# Fitting a nanobody to Bgt-51569

An arginine on a helix sits at the center of this site on Bgt-51569, a protein from the powdery mildew fungus Blumeria graminis. The starting nanobody holds it with hydrogen bonds from the backbone of its CDR3 loop.

Target sequence: MRFLVTASTAALGYLFLLVPSVLGGITYWCGPGEEFSSDLADFYARQAGSGQVLNGDPKSPDYEVYRAHRFYGTNNSREPRIYLVQVVSVEPRIRMWRSEKRGWRACTML

Starting nanobody: QVQLVETGGGLVQAGGSLRLSCAASGNISSFSGIGWYRQAPGKQRELVAAIFSSGSTHYADSVQGRFTISRDNAKNAVYLQMNSLTPEDTAVYFCNAAPRSLSADSSDLAYWGQGTQVTVSS

Predicted structure:
Amino acid sequence: MRFLVTASTAALGYLFLLVPSVLGGITYWCGPGEEFSSDLADFYARQAGSGQVLNGDPKSPDYEVYRAHRFYGTNNSREPRIYLVQVVSVEPRIRMWRSEKRGWRACTML
Amino acid sequence: QVQLVETGGGLVQAGGSLRLSCAASGNISSFSGIGWYRQAPGKQRELVAAIFSSGSTHYADSVQGRFTISRDNAKNAVYLQMNSLTPEDTAVYFCNAAPRSLSADSSDLAYWGQGTQVTVSS
Repeated sequence: MRFLVTASTAALGYLFLLVPSVLGGITYWCGPGEEFSSDLADFYARQAGSGQVLNGDPKSPDYEVYRAHRFYGTNNSREPRIYLVQVVSVEPRIRMWRSEKRGWRACTML
Repeated sequence: QVQLVETGGGLVQAGGSLRLSCAASGNISSFSGIGWYRQAPGKQRELVAAIFSSGSTHYADSVQGRFTISRDNAKNAVYLQMNSLTPEDTAVYFCNAAPRSLSADSSDLAYWGQGTQVTVSS
């Protein structure tokens, strides 16, 4: 019995990665309907404090996280999404993350 | 140090309007953005509206179409026009100003006003 593998899932994934930046300047894309302008991300980054950096926050060996700020999704019905803005030691200085059941998913800069 | 002073809060009936003002001691054109947050009892503080140095604006979904943020550089003030108010808009409203710097030195933290109470009766 041969195992059939379809490519339809992979094609959908590639289409998902082709969403263009549409609204002047960089957009933080955290998923469909979860897009944040660079102006808003920058505003949140300036609310960030060193005391808001938590042990469970996402990190990378490539940079230090100086400050963090959390904001919440307003249109989630049951499980409000948590977004995390980090100010880091290397360009691009602003990184954005979306909460998952366990851990964080990086938002894409477009 | 920048000081922000909110005025214009008060008691208003549902369906009514209020205009909040935020006066700054420093030049508001020197900030990357100025916004209004609100906090209701037992709830987290949330961003309601912001106006950025680019001239673009942001509104929370819950206030889109009802609230308007504006800036008057000559008066060194930011305003929040609140229309079609509902009891769910009852909160303390805080003005907030974001500095330009993203340095590791946190001496350029955001500035906050003392807050002004808005109460919407049914």

That arginine is target Arg46. Nearby, the binder's framework, CDR2 and CDR3 surround target Phe43, and two CDR2 serines hydrogen-bond to target Asp39. All structures and effects here come from computational prediction, not measurement.

Each candidate is compared with its parent, the best design so far. Residues belong to the binder unless marked as the target's.

## Candidate 1

With p.Gly35Leu/p.Phe52Tyr/p.Ser56Leu, predicted affinity decreases sharply. In the parent, CDR1 Gly35 grazes target Phe43. In CDR2, Phe52 rests on target Asp39, Leu40 and Phe43, and Ser56 hydrogen-bonds to that aspartate. Leucine cannot replace the serine's hydroxyl, and all three replacements add bulk, but the candidate cannot be placed reliably, so crowding is only a guess.

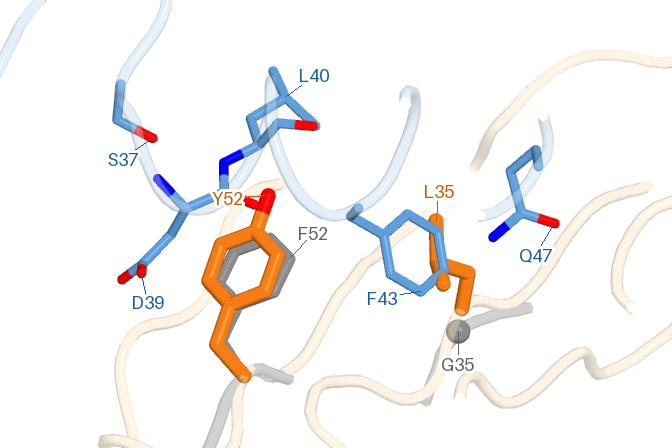
Replacements p.Phe52Tyr/p.Gly35Leu are overlaid on the parent's pose, with old side chains gray, new ones orange, and target residues including Asp39, Leu40 and Phe43 blue. These views use one predicted model apiece and draw its polar contacts as dashes; the text follows the consensus of the predictions, so the two can differ.

## Candidate 2

On its own, p.Phe52His is expected to hurt. Histidine hydrogen-bonds to target Asp39 and Asp42 but gives up packing against target Leu40 and Phe43. Framework Gln44 also loses its bond to target Tyr72. Covering the hydrophobic patch seems worth more than the added polar contacts.

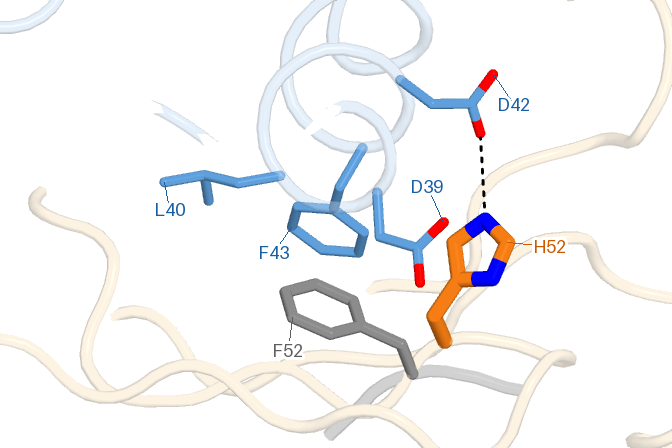
Replacement p.Phe52His is shown with target Asp39, Leu40, Asp42 and Phe43.

## Candidate 3

The CDR3 replacement p.Leu109Gln increases predicted affinity and is carried forward. Leucine only brushes target Ala48, glutamine finds no stable partner, and Ser101 loses its backbone bond to target Arg46. These contacts don't explain the gain, though a polar side chain may suit an exposed position.

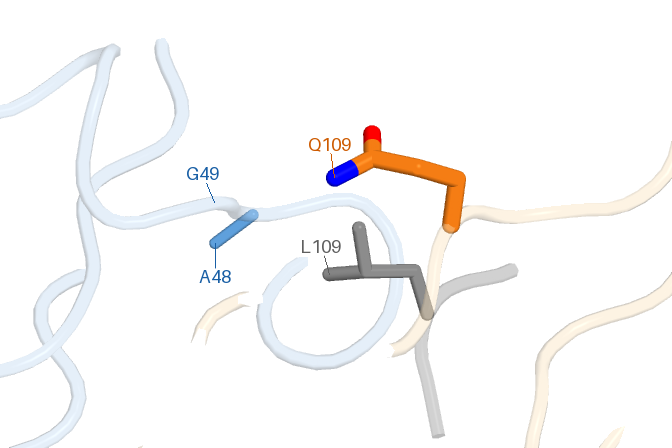
Replacement p.Leu109Gln appears beside target Ala48 and Gly49.

## Candidate 4

Also in CDR3, p.Pro99Thr/p.Ser103Ala is expected to help, and this candidate becomes the parent. Thr99 loses proline's packing and backbone bond with target Arg46, while Ala103 keeps a backbone bond to target Arg67 that needs no hydroxyl. Meanwhile, Ser32 gains a bond to target Asp42, and Arg100 settles against target Arg46 and bonds to the backbone of target Ala48. The benefit may be indirect, and neither replacement can claim it alone.

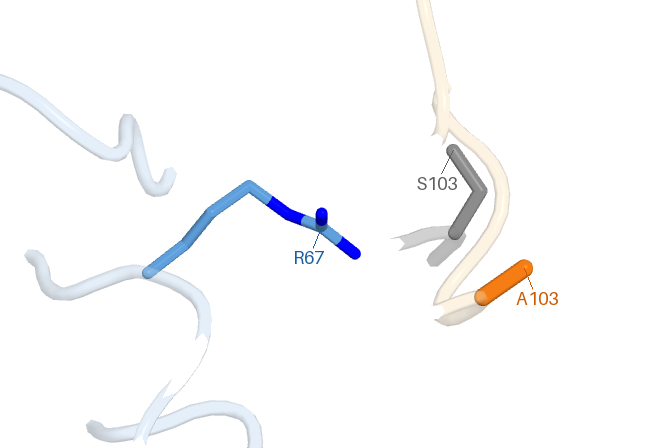
Replacement p.Ser103Ala is drawn with target Arg67.

## Candidate 5

Combining p.Ser32Arg/p.Gly35Asp/p.Ser54Pro brings a large decrease in predicted affinity. In CDR1, Arg32 trades hydrogen bonds with target Asp42 and Arg46 for salt bridges to target Asp39 and Asp42, while Asp35 pairs with target Arg46. However, CDR2 Pro54 loses serine's bond to target Asp39, and the pose shifts, taking framework Tyr37 off target Phe43 and Leu47 off target Tyr44. The new charge pairs apparently cannot make up for that disruption.

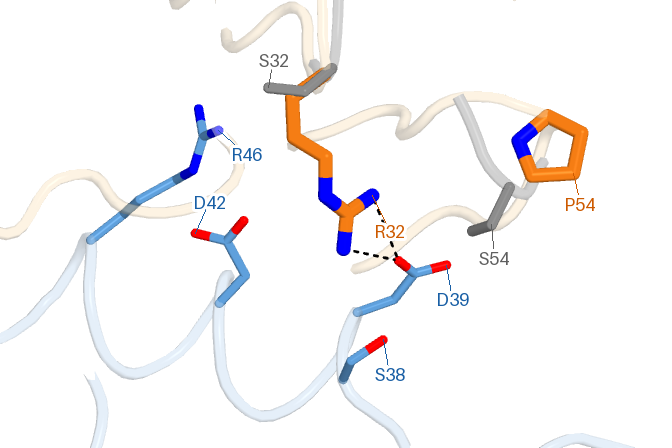
Replacements p.Ser32Arg/p.Ser54Pro appear near target Asp39, Asp42 and Arg46, with the parent overlaid on the new pose.

## Candidate 6

After p.Thr99Ser, predicted affinity is essentially unchanged, so Thr99 stays. Both residues only skim target Arg46, suggesting that threonine's methyl group contributes little.

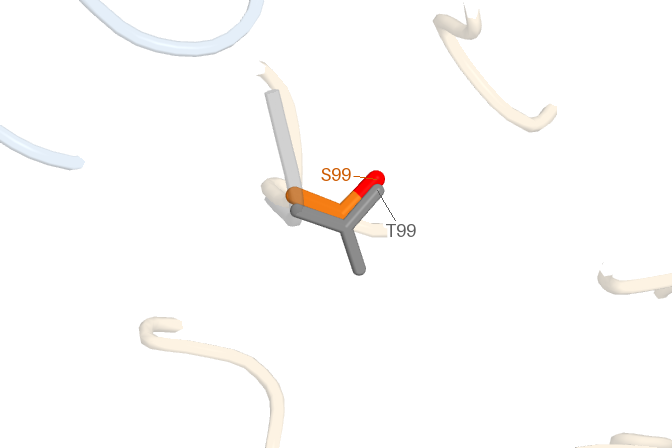
Replacement p.Thr99Ser has no target residue close enough to draw.

## Candidate 7

The replacement p.Ser32Ile is expected to make little difference and is not kept. Isoleucine packs against target Asp42 and Arg46 where serine hydrogen-bonds to them. CDR3 gains backbone bonds to target Arg46 and Arg93, while Arg100 loses contacts. It looks like an even trade.

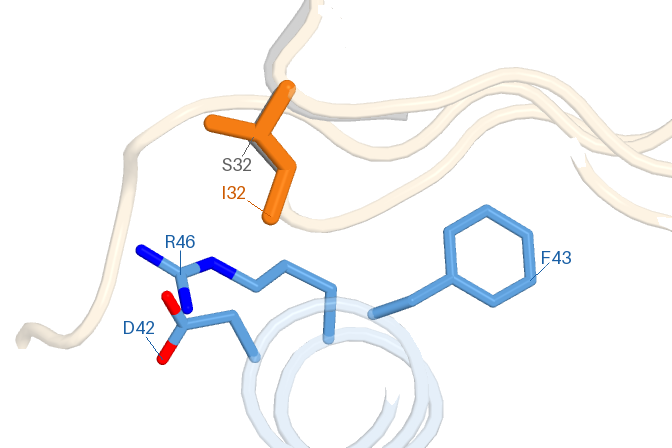
Replacement p.Ser32Ile sits among target Asp42, Phe43 and Arg46.

## Candidate 8

With p.Ser106Asn, predicted affinity holds about level, and the parent stays. This CDR3 serine hardly reaches target Arg67, and asparagine makes no lasting contact, so little is lost or gained.

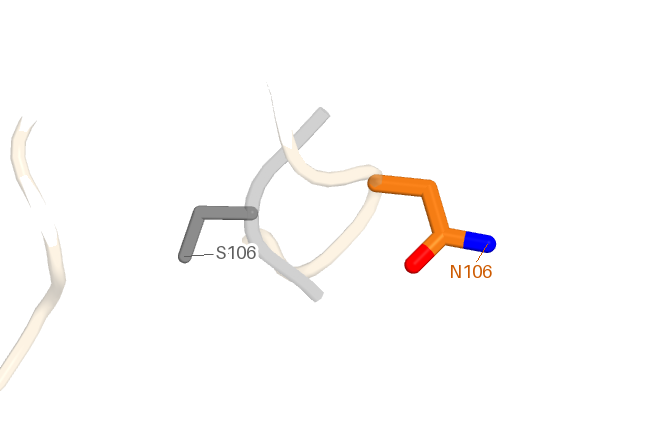
Replacement p.Ser106Asn is shown with the parent overlaid on the new pose and no target residue in range.

## Candidate 9

Together, p.Ser32Asp/p.Leu102Phe/p.Ala110Asp are expected to hurt badly. Asp32 forms a salt bridge to target Arg46 but sits near the like charge of target Asp42. In CDR3, Leu102 nestles against target Ala45, Arg46, Val87 and Ile94, whereas phenylalanine leaves the valine and meets target Arg93. Asp110, like alanine, makes only glancing contact. Repulsion and a poorly fitting ring are both plausible causes.

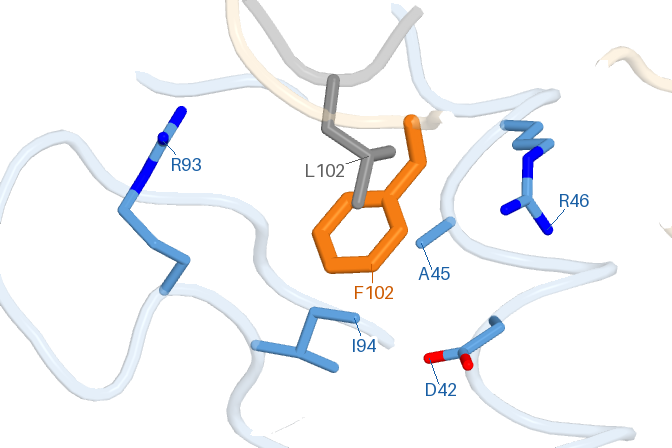
Replacement p.Leu102Phe appears near target Ala45, Arg46, Arg93 and Ile94, with the parent overlaid on the new pose.

## Candidate 10

With p.Ser32Met/p.Ser106Asp/p.Ala110Ser, predicted affinity increases, and all three are carried forward. Flexible Met32 replaces serine's hydrogen bonds with packing across target Asp42, Phe43 and Arg46. Two marginal CDR3 positions now form hydrogen bonds: Asp106 to the side chain and backbone of target Ser50, and Ser110 to the backbone of target Arg46.

CDR3 also gains backbone bonds, but the same ones appear in candidate 7 without net benefit. The new side-chain contacts are therefore the likelier explanation, although their shares cannot be separated.

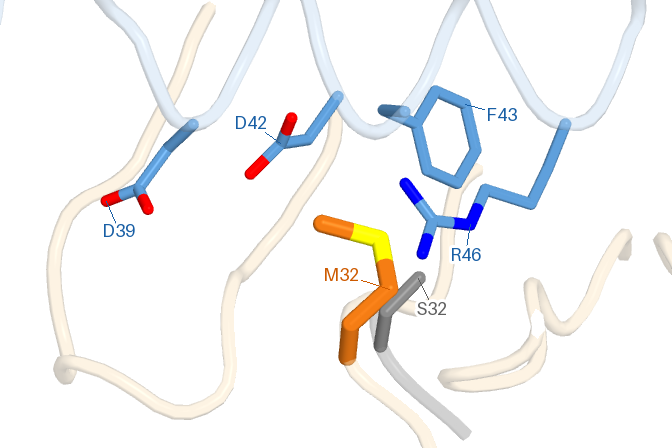
Replacement p.Ser32Met is shown with target Asp39, Asp42, Phe43 and Arg46.

## Candidate 11

The pair p.Met32Gly/p.Leu102Val decreases predicted affinity steeply. Glycine loses all of methionine's packing. The shorter valine still touches target Val87 but misses target Ile94, and the backbone bond to target Arg93 disappears. Both positions are probably left underfilled.

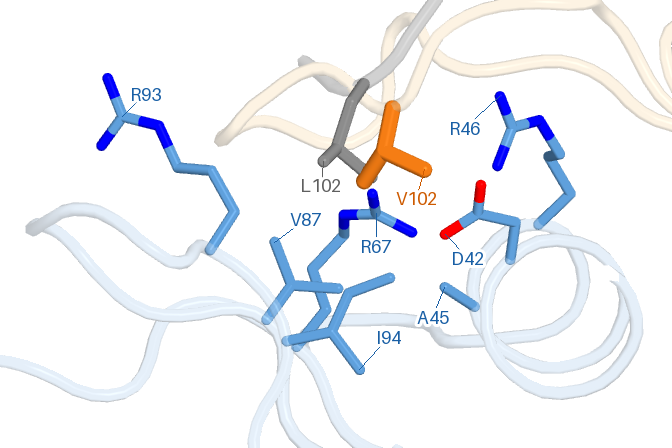
Replacement p.Leu102Val faces target Ala45, Arg46, Val87, Arg93 and Ile94.

## Candidate 12

Introducing p.Ala98Leu/p.Asp106Asn is expected to hurt greatly. In the parent, CDR3 Ala98 tucks against target Phe43 and Arg46, and Asp106 bonds to target Ser50. Leucine may be too large, and neutral asparagine may accept those bonds less well, but no dependable pose emerges to check either idea.

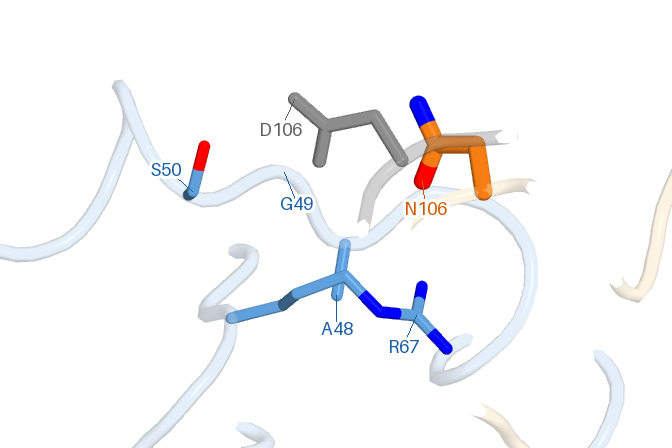
Replacement p.Asp106Asn is drawn with target Ala48, Gly49, Ser50 and Arg67.

## Candidate 13

For p.Met32Ser/p.Ser101Thr/p.Asp106Ala, predicted affinity decreases. Ser32 only grazes the surface that methionine covers, CDR3 Thr101 loses the backbone bond to target Arg46, and Ala106 has no polar side chain for target Ser50. Much of what candidate 10 adds is undone, which probably explains the drop.

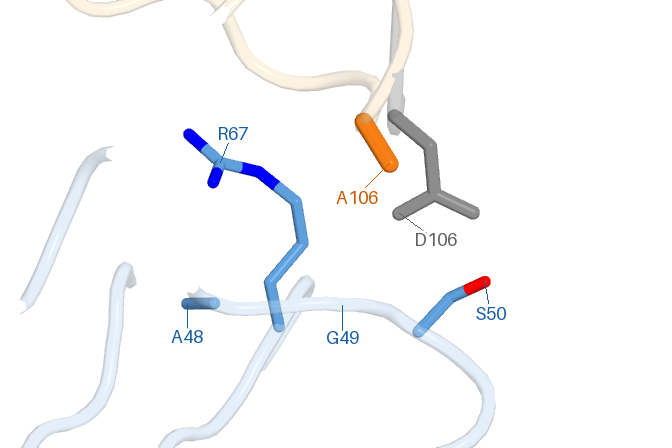
Replacement p.Asp106Ala appears beside target Ala48, Gly49, Ser50 and Arg67.

## Candidate 14

The replacements p.Gly33Phe/p.His58Phe are expected to hurt severely. In CDR2, either ring at position 58 lies against target Leu40. In CDR1, Phe33 presses on target Phe43 and Arg46 where glycine makes almost no contact, while Ala98 loses target Phe43, Met32 loses target Asp42 and Tyr37 loses target Gln47. The added ring may displace its neighbors, though it is not tested alone.

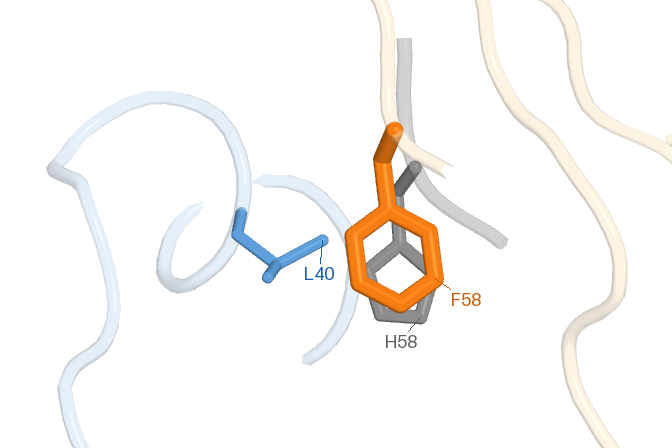
Replacement p.His58Phe is shown next to target Leu40.

## Candidate 15

With p.Ala98Val/p.Leu102Ser comes a large decrease in predicted affinity. Val98 keeps alanine's partners and adds target Gln47. Small, polar Ser102 abandons target Val87 and Ile94, and nearby Ala104 comes off target Tyr66. Losing the loop's hydrophobic anchor is a likely cause, but crowding by valine could contribute.

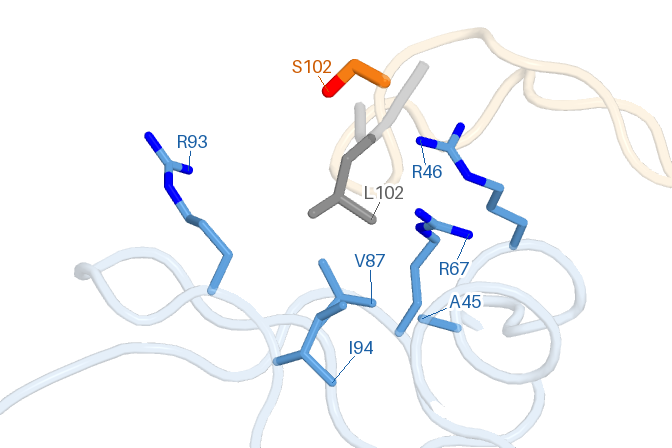
Replacement p.Leu102Ser is drawn with target Arg46, Arg67, Val87 and Ile94.

## Candidate 16

The combination p.Phe52His/p.Asp105Tyr is expected to hurt a great deal. It removes the phenyl ring covering target Leu40 and Phe43 and enlarges a CDR3 residue whose backbone bonds to target Arg67. No trustworthy pose results, so the new contacts are unknown. Histidine is already unfavorable in candidate 2, and tyrosine may add to the cost.

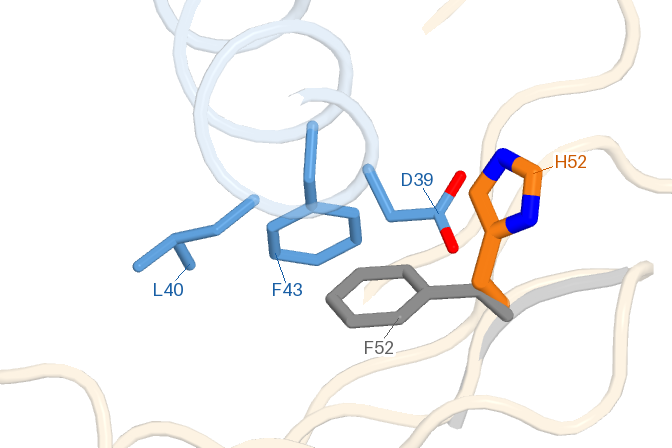
Replacement p.Phe52His is overlaid on the parent's pose beside target Asp39, Leu40 and Phe43.

## What this target wants

The best design is candidate 10, with far higher predicted affinity than the start and a confidently modelled interface. It carries p.Ser32Met/p.Pro99Thr/p.Ser103Ala/p.Ser106Asp/p.Leu109Gln/p.Ala110Ser.

Final nanobody: QVQLVETGGGLVQAGGSLRLSCAASGNISSFMGIGWYRQAPGKQRELVAAIFSSGSTHYADSVQGRFTISRDNAKNAVYLQMNSLTPEDTAVYFCNAATRSLAADDSDQSYWGQGTQVTVSS

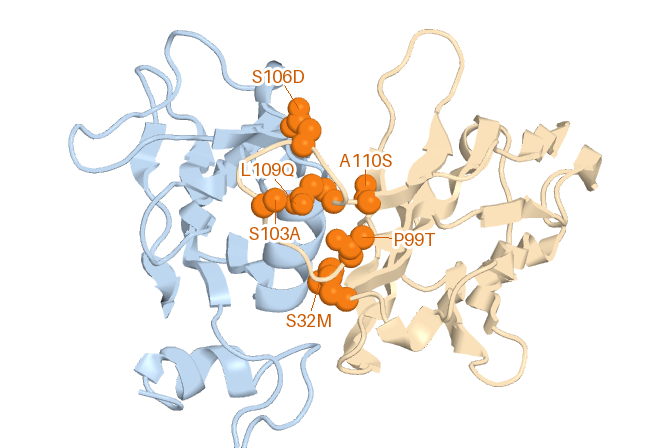
The final complex shows the target in pale blue and the binder in pale orange, with side chains changed from the start as orange spheres.

The predictions favor a hydrophobic cover over target Phe43, built from Met32, Tyr37, Leu47, Phe52 and a small Ala98, plus Leu102 against target Val87 and Ile94. Phe52 has direct support from a single replacement. Every candidate that changes Leu102 fares far worse, though each also carries other replacements.

Around that core, they favor hydrogen bonds: Ser54 and Ser56 to target Asp39, Asn96 to target Gln47, Asp106 to target Ser50, and Ser110 to the backbone of target Arg46. Gln109, initially unpartnered, bonds to target Arg67 in this design. The CDR3 backbone itself holds target Arg46, Arg67 and Arg93, so the loop's shape probably matters alongside its side chains.

The predictions argue against histidine at position 52 and, from combined replacements only, against bulk at Gly33, Gly35 or Ala98, charge at position 32, and larger, smaller or polar residues at position 102. Extra salt bridges and hydrogen bonds do not appear to pay when they cost packing around target Phe43.